# Fitting a helical minibinder to arsenate reductase ArsC

A loop phenylalanine, with acidic and basic residues nearby, marked the binding site on our target, bacterial arsenate reductase ArsC. An 82-residue minibinder met it with two helices.

The target sequence: MKKVLFVCIENSCRSQIAEAFAKIYGKDIIEPYSSGSRPSGIVNPKAIESMKEIGCDMTTHTSKSLSDIPDIEYDYVITMGCGDECPFVRAKHREDWGIPDPKEMDDDGFREVRGMIEEKVKELIRMLKQNQ

The starting binder: HHHHLSPAEQQREKDREDLRNAQRNMREGRRHMRRIERRLRELRRQGAGNEEKIAHLERNMRHAQRLLVEDQARARELRARQ

Folding the sequences together gives this model.
């Protein structure tokens, strides 16, 4: 399995949603992790509710810093648009997905961002399957 | 064909891959640190009001420097195994 780390600023929305989709679609392909450069300590309730709408239970997820995840070289590190505020992490491959921050969006905007993340994760998994 | 290696050659190929990974992480870490330096200079020129962001970027700089030192040592070790 490929070790994939998703990073945003608070680890409360975008990176949590990405981790959740990687668990759903990437079973046996991805070992997913998520972290925040400045974790809030709380997974955003809107993210929990939005993922619950599609049958994903995120109530066991936690907002985490880099010190709360393995200090290893990841196969992929994916930043969700945190730019210079994301710490450097060892990786074989790095991507920035540039996902808009949904924190202040209405419910429809939040669902749109969820859909963007879902498609990006599916695309990653397709690419990983082709490289097997 | 070329993909059937002895155990010793498999280990040497793994060591070469690990060296390439360490070197890549060193290059990307240095590039990341240069971006932080530029950002810190800009924030410091702007004056008061940026203290929290400056402290955060300084922590990121120290973290990146620590990883660079570790990767430099690992690259030296891997080269010595040749």

Every structure and binding outcome here was computed, and none was measured. A script made each variant from the current lead, the best design at that point. Replacements were always in the binder, and the partners they touched belonged to the target.

## 1. N21H and N25D

On the first helix, Asn21 rested against the target's Glu73. Asn25 touched Arg90 and hydrogen-bonded to Glu73, Arg94 and the Ala91 backbone. With both replaced, predicted binding deteriorated sharply. No reliable pose emerged, though an aspartate near Glu73 may have been repelled.

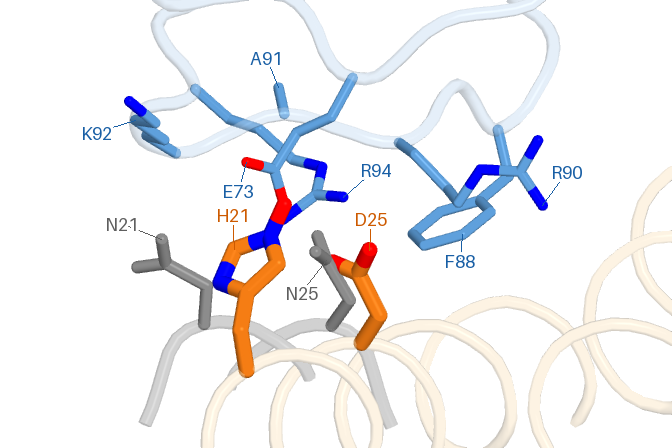
N25D and N21H near target Glu73 and Arg94, with old side chains gray, new ones orange and target residues blue. In every panel, a dashed line is a polar contact in that particular model; the description keeps to bonds found in a majority of the models.

## 2. N25Q and R35Q

Asn25 linked Glu73, Ala91 and Arg94, while Arg35 grazed Asp84. Relative to the current lead, this variant was predicted to bind worse. Gln25 kept the Ala91 and Arg94 bonds but lost Glu73, and Gln35 found no lasting partner. Perhaps the longer amide fitted that network poorly.

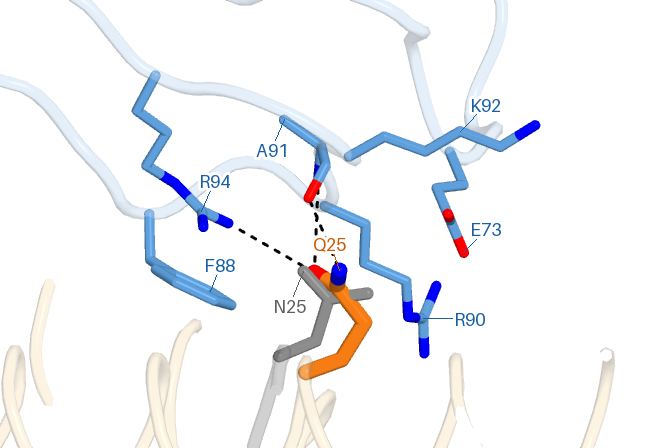
N25Q with target Glu73, Ala91 and Arg94.

## 3. H32Q and N60L

His32 bonded to the Cys86 backbone beside Phe88, and Asn60, on the second helix, to the Glu85 backbone beside Pro87. Taken together, the replacements appeared to disfavor modelled binding. Gln32 preserved the histidine's contacts, whereas Leu60 could only pack, making its lost hydrogen bond a plausible cause.

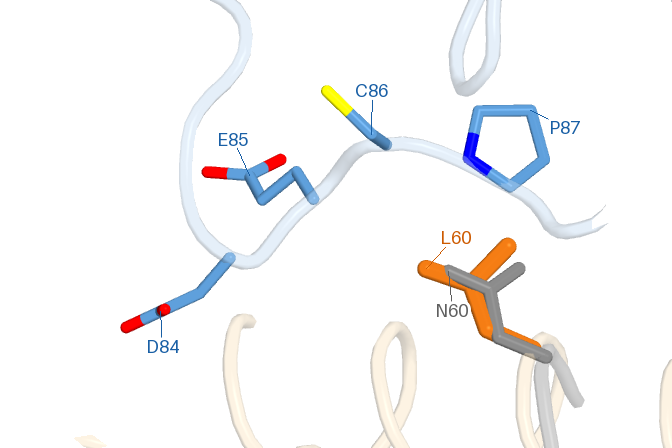
N60L beside target Glu85 and Pro87.

## 4. N25V, G29F and D71W

Asn25 held its polar network, Gly29 brushed Phe88, and the binder's Asp71 formed a salt bridge with Arg90. Here the replacements greatly lowered predicted binding. No dependable complex was available to inspect, but valine cannot make side-chain hydrogen bonds and tryptophan cannot form a salt bridge.

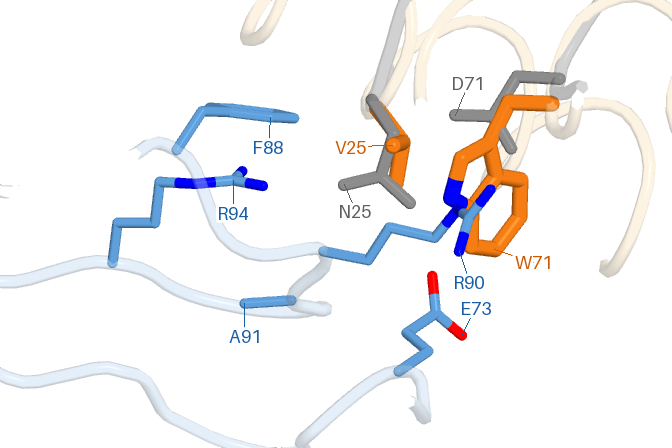
N25V and D71W, laid onto the earlier design's pose, near target Glu73 and Arg90.

## 5. R35M and H56Y

Arg35 hardly reached Asp84, while His56 lay against Ser37, Arg38 and Glu85. The computed binding call was essentially no change, so the starting design remained the lead. Met35 settled against Asp84 as the binder's Leu57 left it, and Tyr56 added a bond to the Ser37 backbone. Gains and losses may have cancelled.

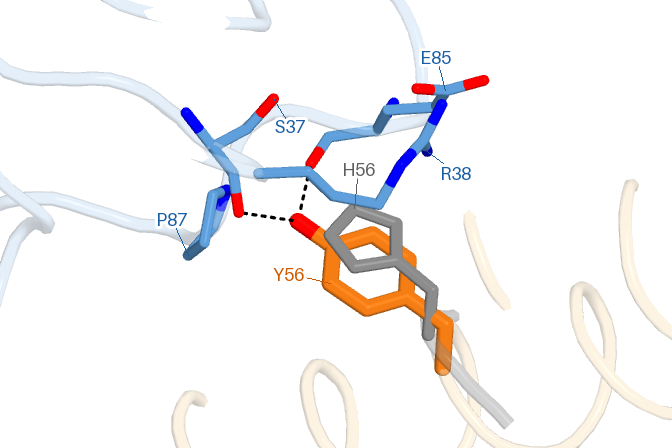
H56Y among target Ser37, Arg38 and Glu85.

## 6. N21Y, N25Y and R39K

Both asparagines contacted Glu73, and Arg39 skimmed Asp84. With these replacements, predicted binding improved, and the variant became the current lead. Tyr21 leaned on Lys92, while Lys39 remained marginal. Tyr25 bonded to Glu73 and the Ala91 backbone, packing against both residues and Arg90. A ring with a polar tip plausibly suited this patch, although no replacement was isolated.

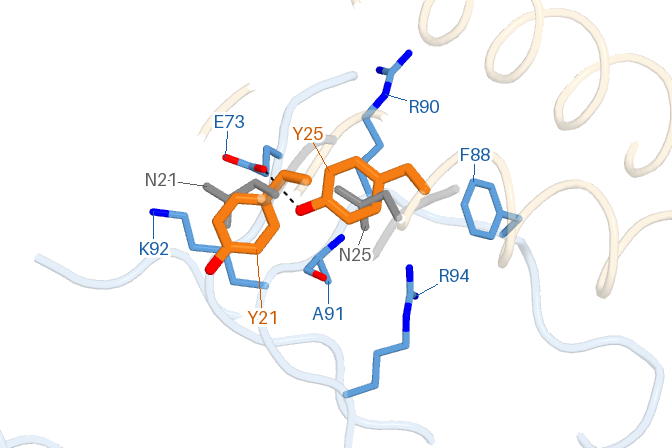
N25Y and N21Y with target Glu73, Arg90, Ala91 and Lys92.

## 7. Y25D

Tyr25 spanned Glu73, Arg90 and Ala91. Relative to the current lead, Y25D was expected to bind far worse. Asp25 gained a salt bridge to Arg94 but brought negative charge close to Glu73. Repulsion and reduced packing probably outweighed the new pairing.

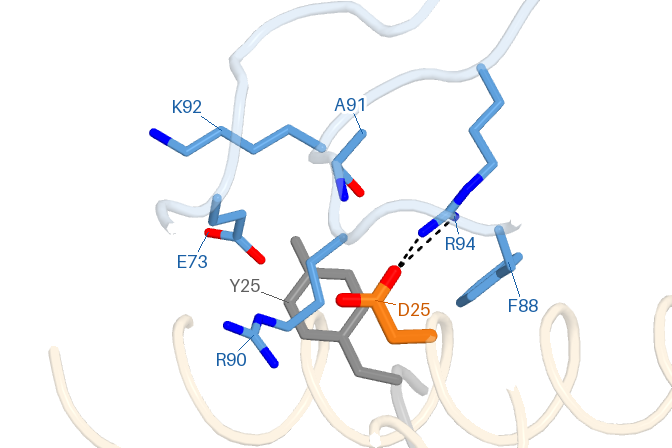
Y25D near target Glu73, Arg90 and Arg94.

## 8. N60Q, L67V and D71E

In this lead, Asn60 only grazed Glu85, Leu67 sat against Phe88 and Arg90, and the binder's Asp71 paired with Arg90. As a group, the replacements strongly disfavored predicted binding. Each was chemically conservative, yet the binder could not be placed reliably, leaving the cause unresolved.

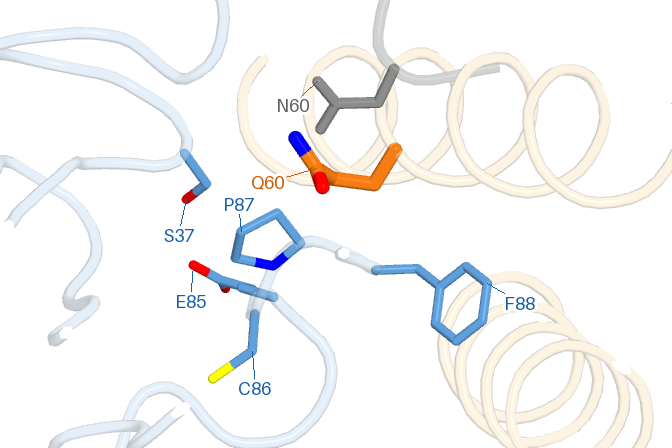
N60Q with target Glu85, Cys86 and Pro87.

## 9. Y25N, E28W and R74L

Tyr25 held Glu73 and Ala91, Glu28 touched Phe88 and paired with Arg94, and Arg74 had no regular partner. Here the changes lowered computed binding steeply. Asn25 recovered its original bonds, Trp28 packed without a salt bridge, and Leu74 stayed clear. Losing either the tyrosine ring or the charge pair could have mattered.

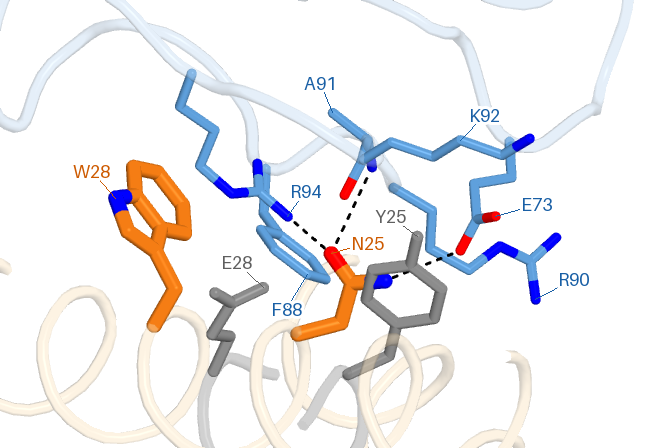
Y25N and E28W near target Glu73, Phe88 and Arg94.

## 10. H32Y and I36V

His32 lay on Pro87 and Phe88, while Ile36 made no persistent contact. The predicted binding call was a gain, and both replacements were carried forward. Tyr32 kept that packing and added contact with Cys86, including a backbone hydrogen bond. The binder's Lys39 also paired with Asp84. Tyrosine's reach may have helped, though Val36, still unengaged, was never tested separately.

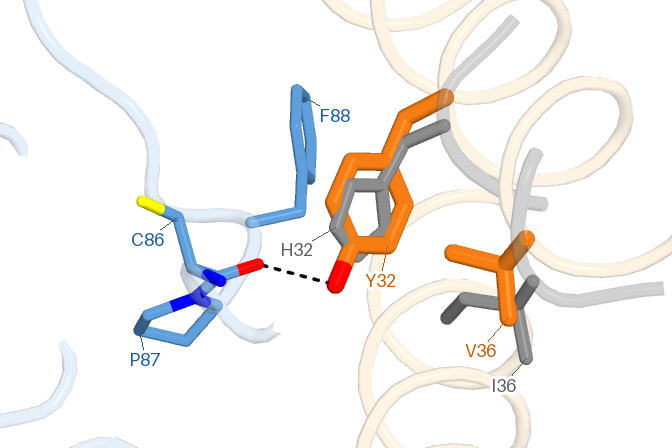
H32Y and I36V with target Cys86, Pro87 and Phe88.

## 11. D71N

The binder's Asp71 formed a salt bridge with Arg90. With D71N, modelled binding deteriorated severely versus the current lead. Asn71 held no stable contact. Because the two side chains are nearly the same size, the missing charge was the likely reason.

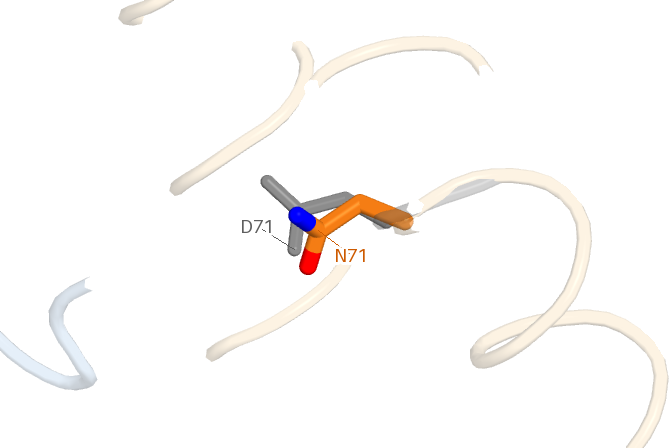
D71N, with the old binder laid onto the new pose and no target residue close enough to draw.

## 12. R24L

Arg24 lay along Lys92 and bonded to the backbones of Ala91 and Lys92. Relative to the current lead, R24L was predicted to bind about equally, and was not kept. Leu24 merely brushed those residues, suggesting that the arginine's bonds brought little net benefit.

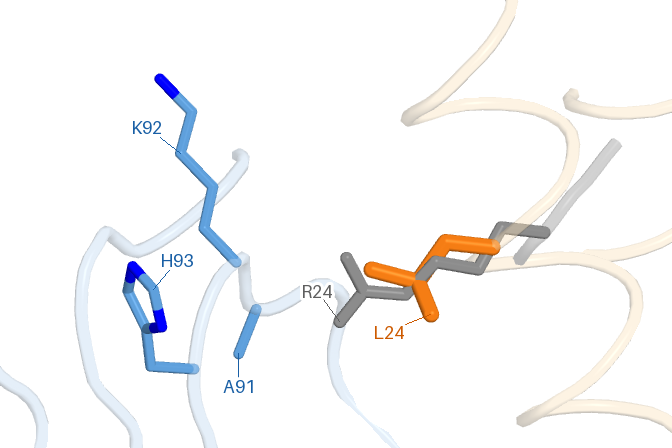
R24L beside target Ala91, Lys92 and His93.

## 13. Y25S

Tyr25 bonded to Glu73 and covered Arg90 and Ala91. Taken on its own, Y25S appeared to disfavor computed binding. Ser25 scarcely reached Phe88 and Arg90, and the Glu73 bond disappeared. A hydroxyl apparently needed a longer side chain to deliver it.

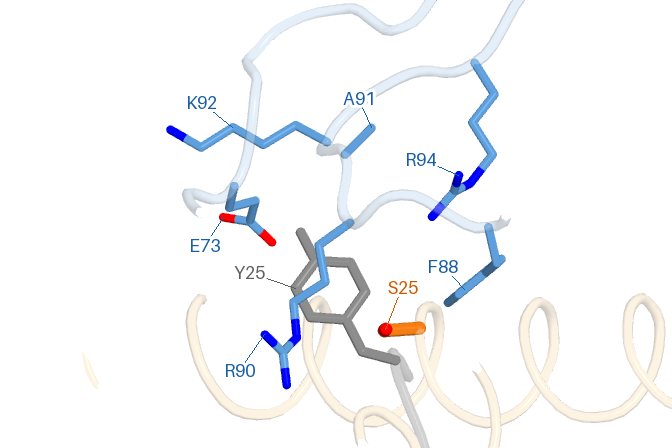
Y25S with target Glu73, Phe88 and Arg90.

## 14. E52Q

Glu52 made glancing contact with Arg38. Here E52Q kept predicted binding roughly steady, and the lead was unchanged. Gln52 touched Arg38 just as lightly, so the charge probably contributed little in this design.

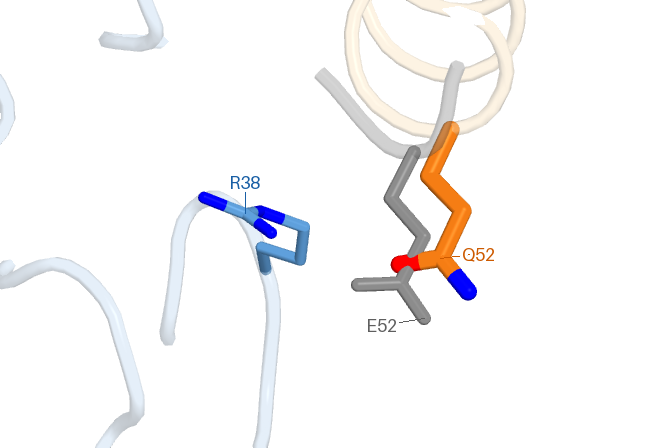
E52Q near target Arg38.

## 15. H56S

His56 rested on Ser37 and Arg38, bonding to the Ser37 backbone. The computed binding call for H56S was a gain, making this the current lead. Ser56 retained Arg38 and hydrogen-bonded to Glu85, while the binder's Glu52 and Asn60 settled against Arg38 and Pro87, respectively. The smaller side chain may have let the helix seat more closely.

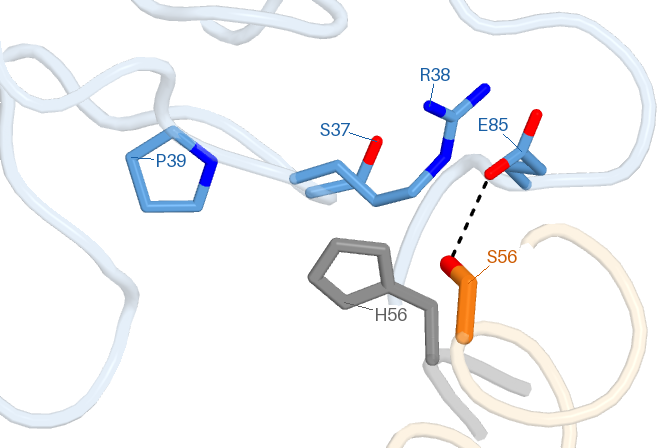
H56S among target Ser37, Arg38 and Glu85.

## 16. E28D, L57Y and L67F

Glu28 paired with Arg94, Leu57 touched Glu85, and Leu67 met Phe88 and Arg90. With all three replaced, predicted binding deteriorated greatly. Both new rings packed, but Asp28 lost the salt bridge, and the binder's His63 lost its bond to the Phe88 backbone. A shorter acid or extra bulk could have been responsible.

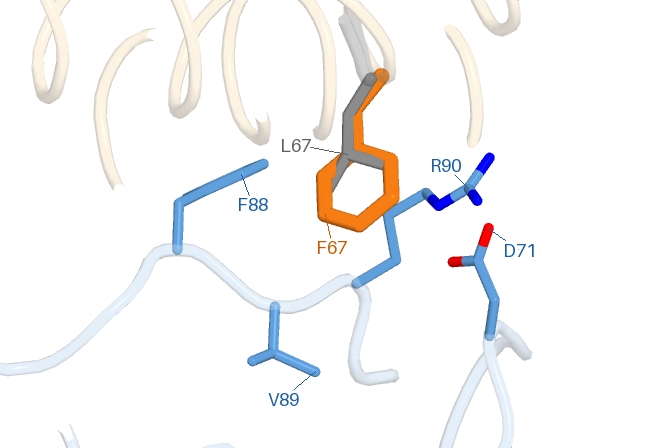
L67F beside target Phe88, Val89 and Arg90.

## 17. Y25F, Y32H and L67V

Tyr25 bonded to Glu73 and Tyr32 to the Cys86 backbone, while Leu67 contacted Phe88 and Arg90. Relative to the current lead, this variant was expected to bind far worse. Both bonds vanished, Phe25 shifted toward Phe88 and Val89, and Val67 hardly reached its partners. Any of these losses may have contributed.

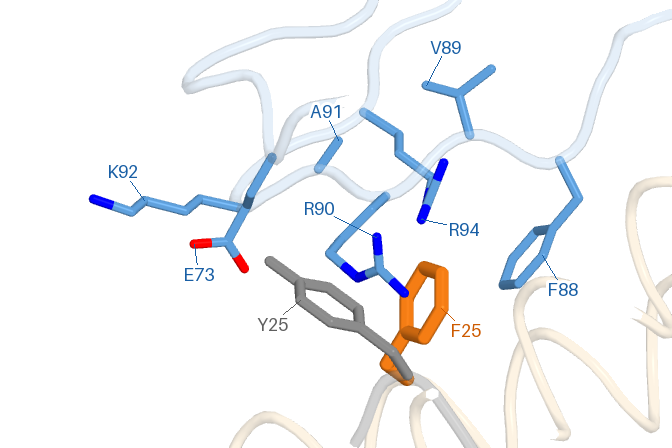
Y25F with target Glu73, Phe88, Val89 and Arg90.

## 18. G29L, N60H and L78I

Gly29 skimmed Phe88, Asn60 engaged Glu85 and Pro87, and Leu78 had no consistent partner. Together, the replacements appeared neutral for modelled binding and were not adopted. Leu29 met Phe88, His60 bonded to the Ser37 and Glu85 backbones, and Ile78 stayed clear. Contacts lost at the target's Lys92 may have offset the additions.

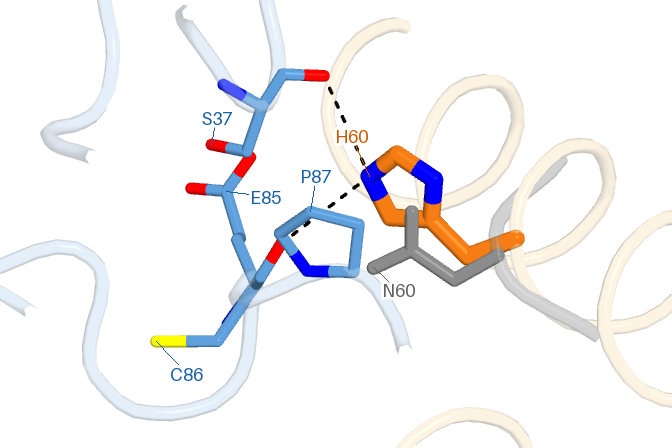
N60H near target Ser37, Glu85 and Pro87.

## 19. R66L and E70D

Arg66 lacked a lasting contact, while Glu70 paired with Arg90 but also sat near the target's own Asp71. The predicted binding call was no appreciable change, and the lead stood. The binder's Leu66 remained unengaged, and Asp70 only grazed Arg90. Shortening the acid perhaps removed an attraction and a repulsion together.

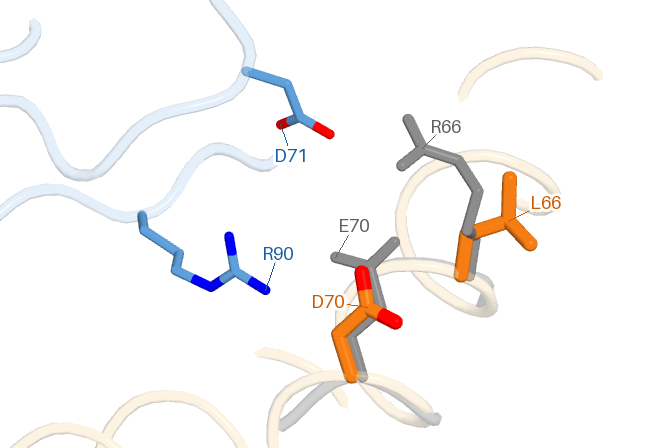
E70D and R66L with target Asp71 and Arg90.

## What this target wanted

The best design was variant 15, carrying N21Y, N25Y, H32Y, I36V, R39K and H56S. It was predicted to bind far better than the start, with a confidently modelled interface.

Its sequence: HHHHLSPAEQQREKDREDLRYAQRYMREGRRYMRRVERKLRELRRQGAGNEEKIASLERNMRHAQRLLVEDQARARELRARQ

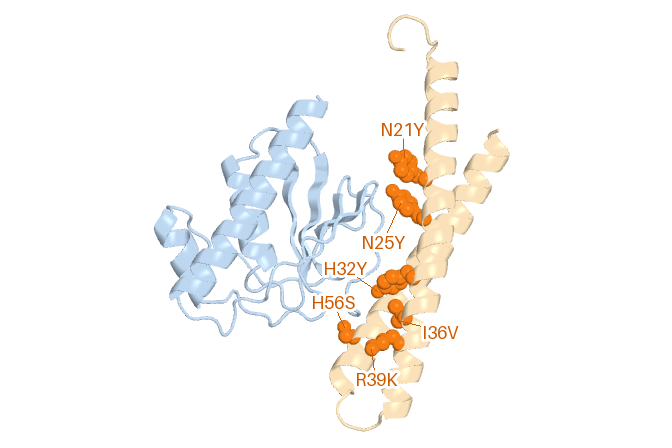
The final complex, with the target pale blue, the binder pale orange and side chains that differ from the start as orange spheres.

The predictions most clearly favored three binder residues, each supported by a single replacement. Tyr25 combined ring packing with a hydrogen bond to Glu73, Asp71 supplied negative charge for Arg90, and small, polar Ser56 bonded to Glu85.

Evidence from combined replacements was less direct. It favored Tyr32 over the target's Cys86 to Phe88 stretch, Glu28 reaching Arg94, Leu67 against Phe88 and Arg90, and a hydrogen-bond donor at binder position 60 for the Glu85 backbone. Binder positions 24, 52, 66 and 70 tolerated the changes tried.

The predictions argued against an acid or a very short side chain at position 25, and against neutralizing position 71. Overall, they favored surrounding the target's Phe88 with well-fitted side chains while preserving the hydrogen bonds and charge pairs on either side.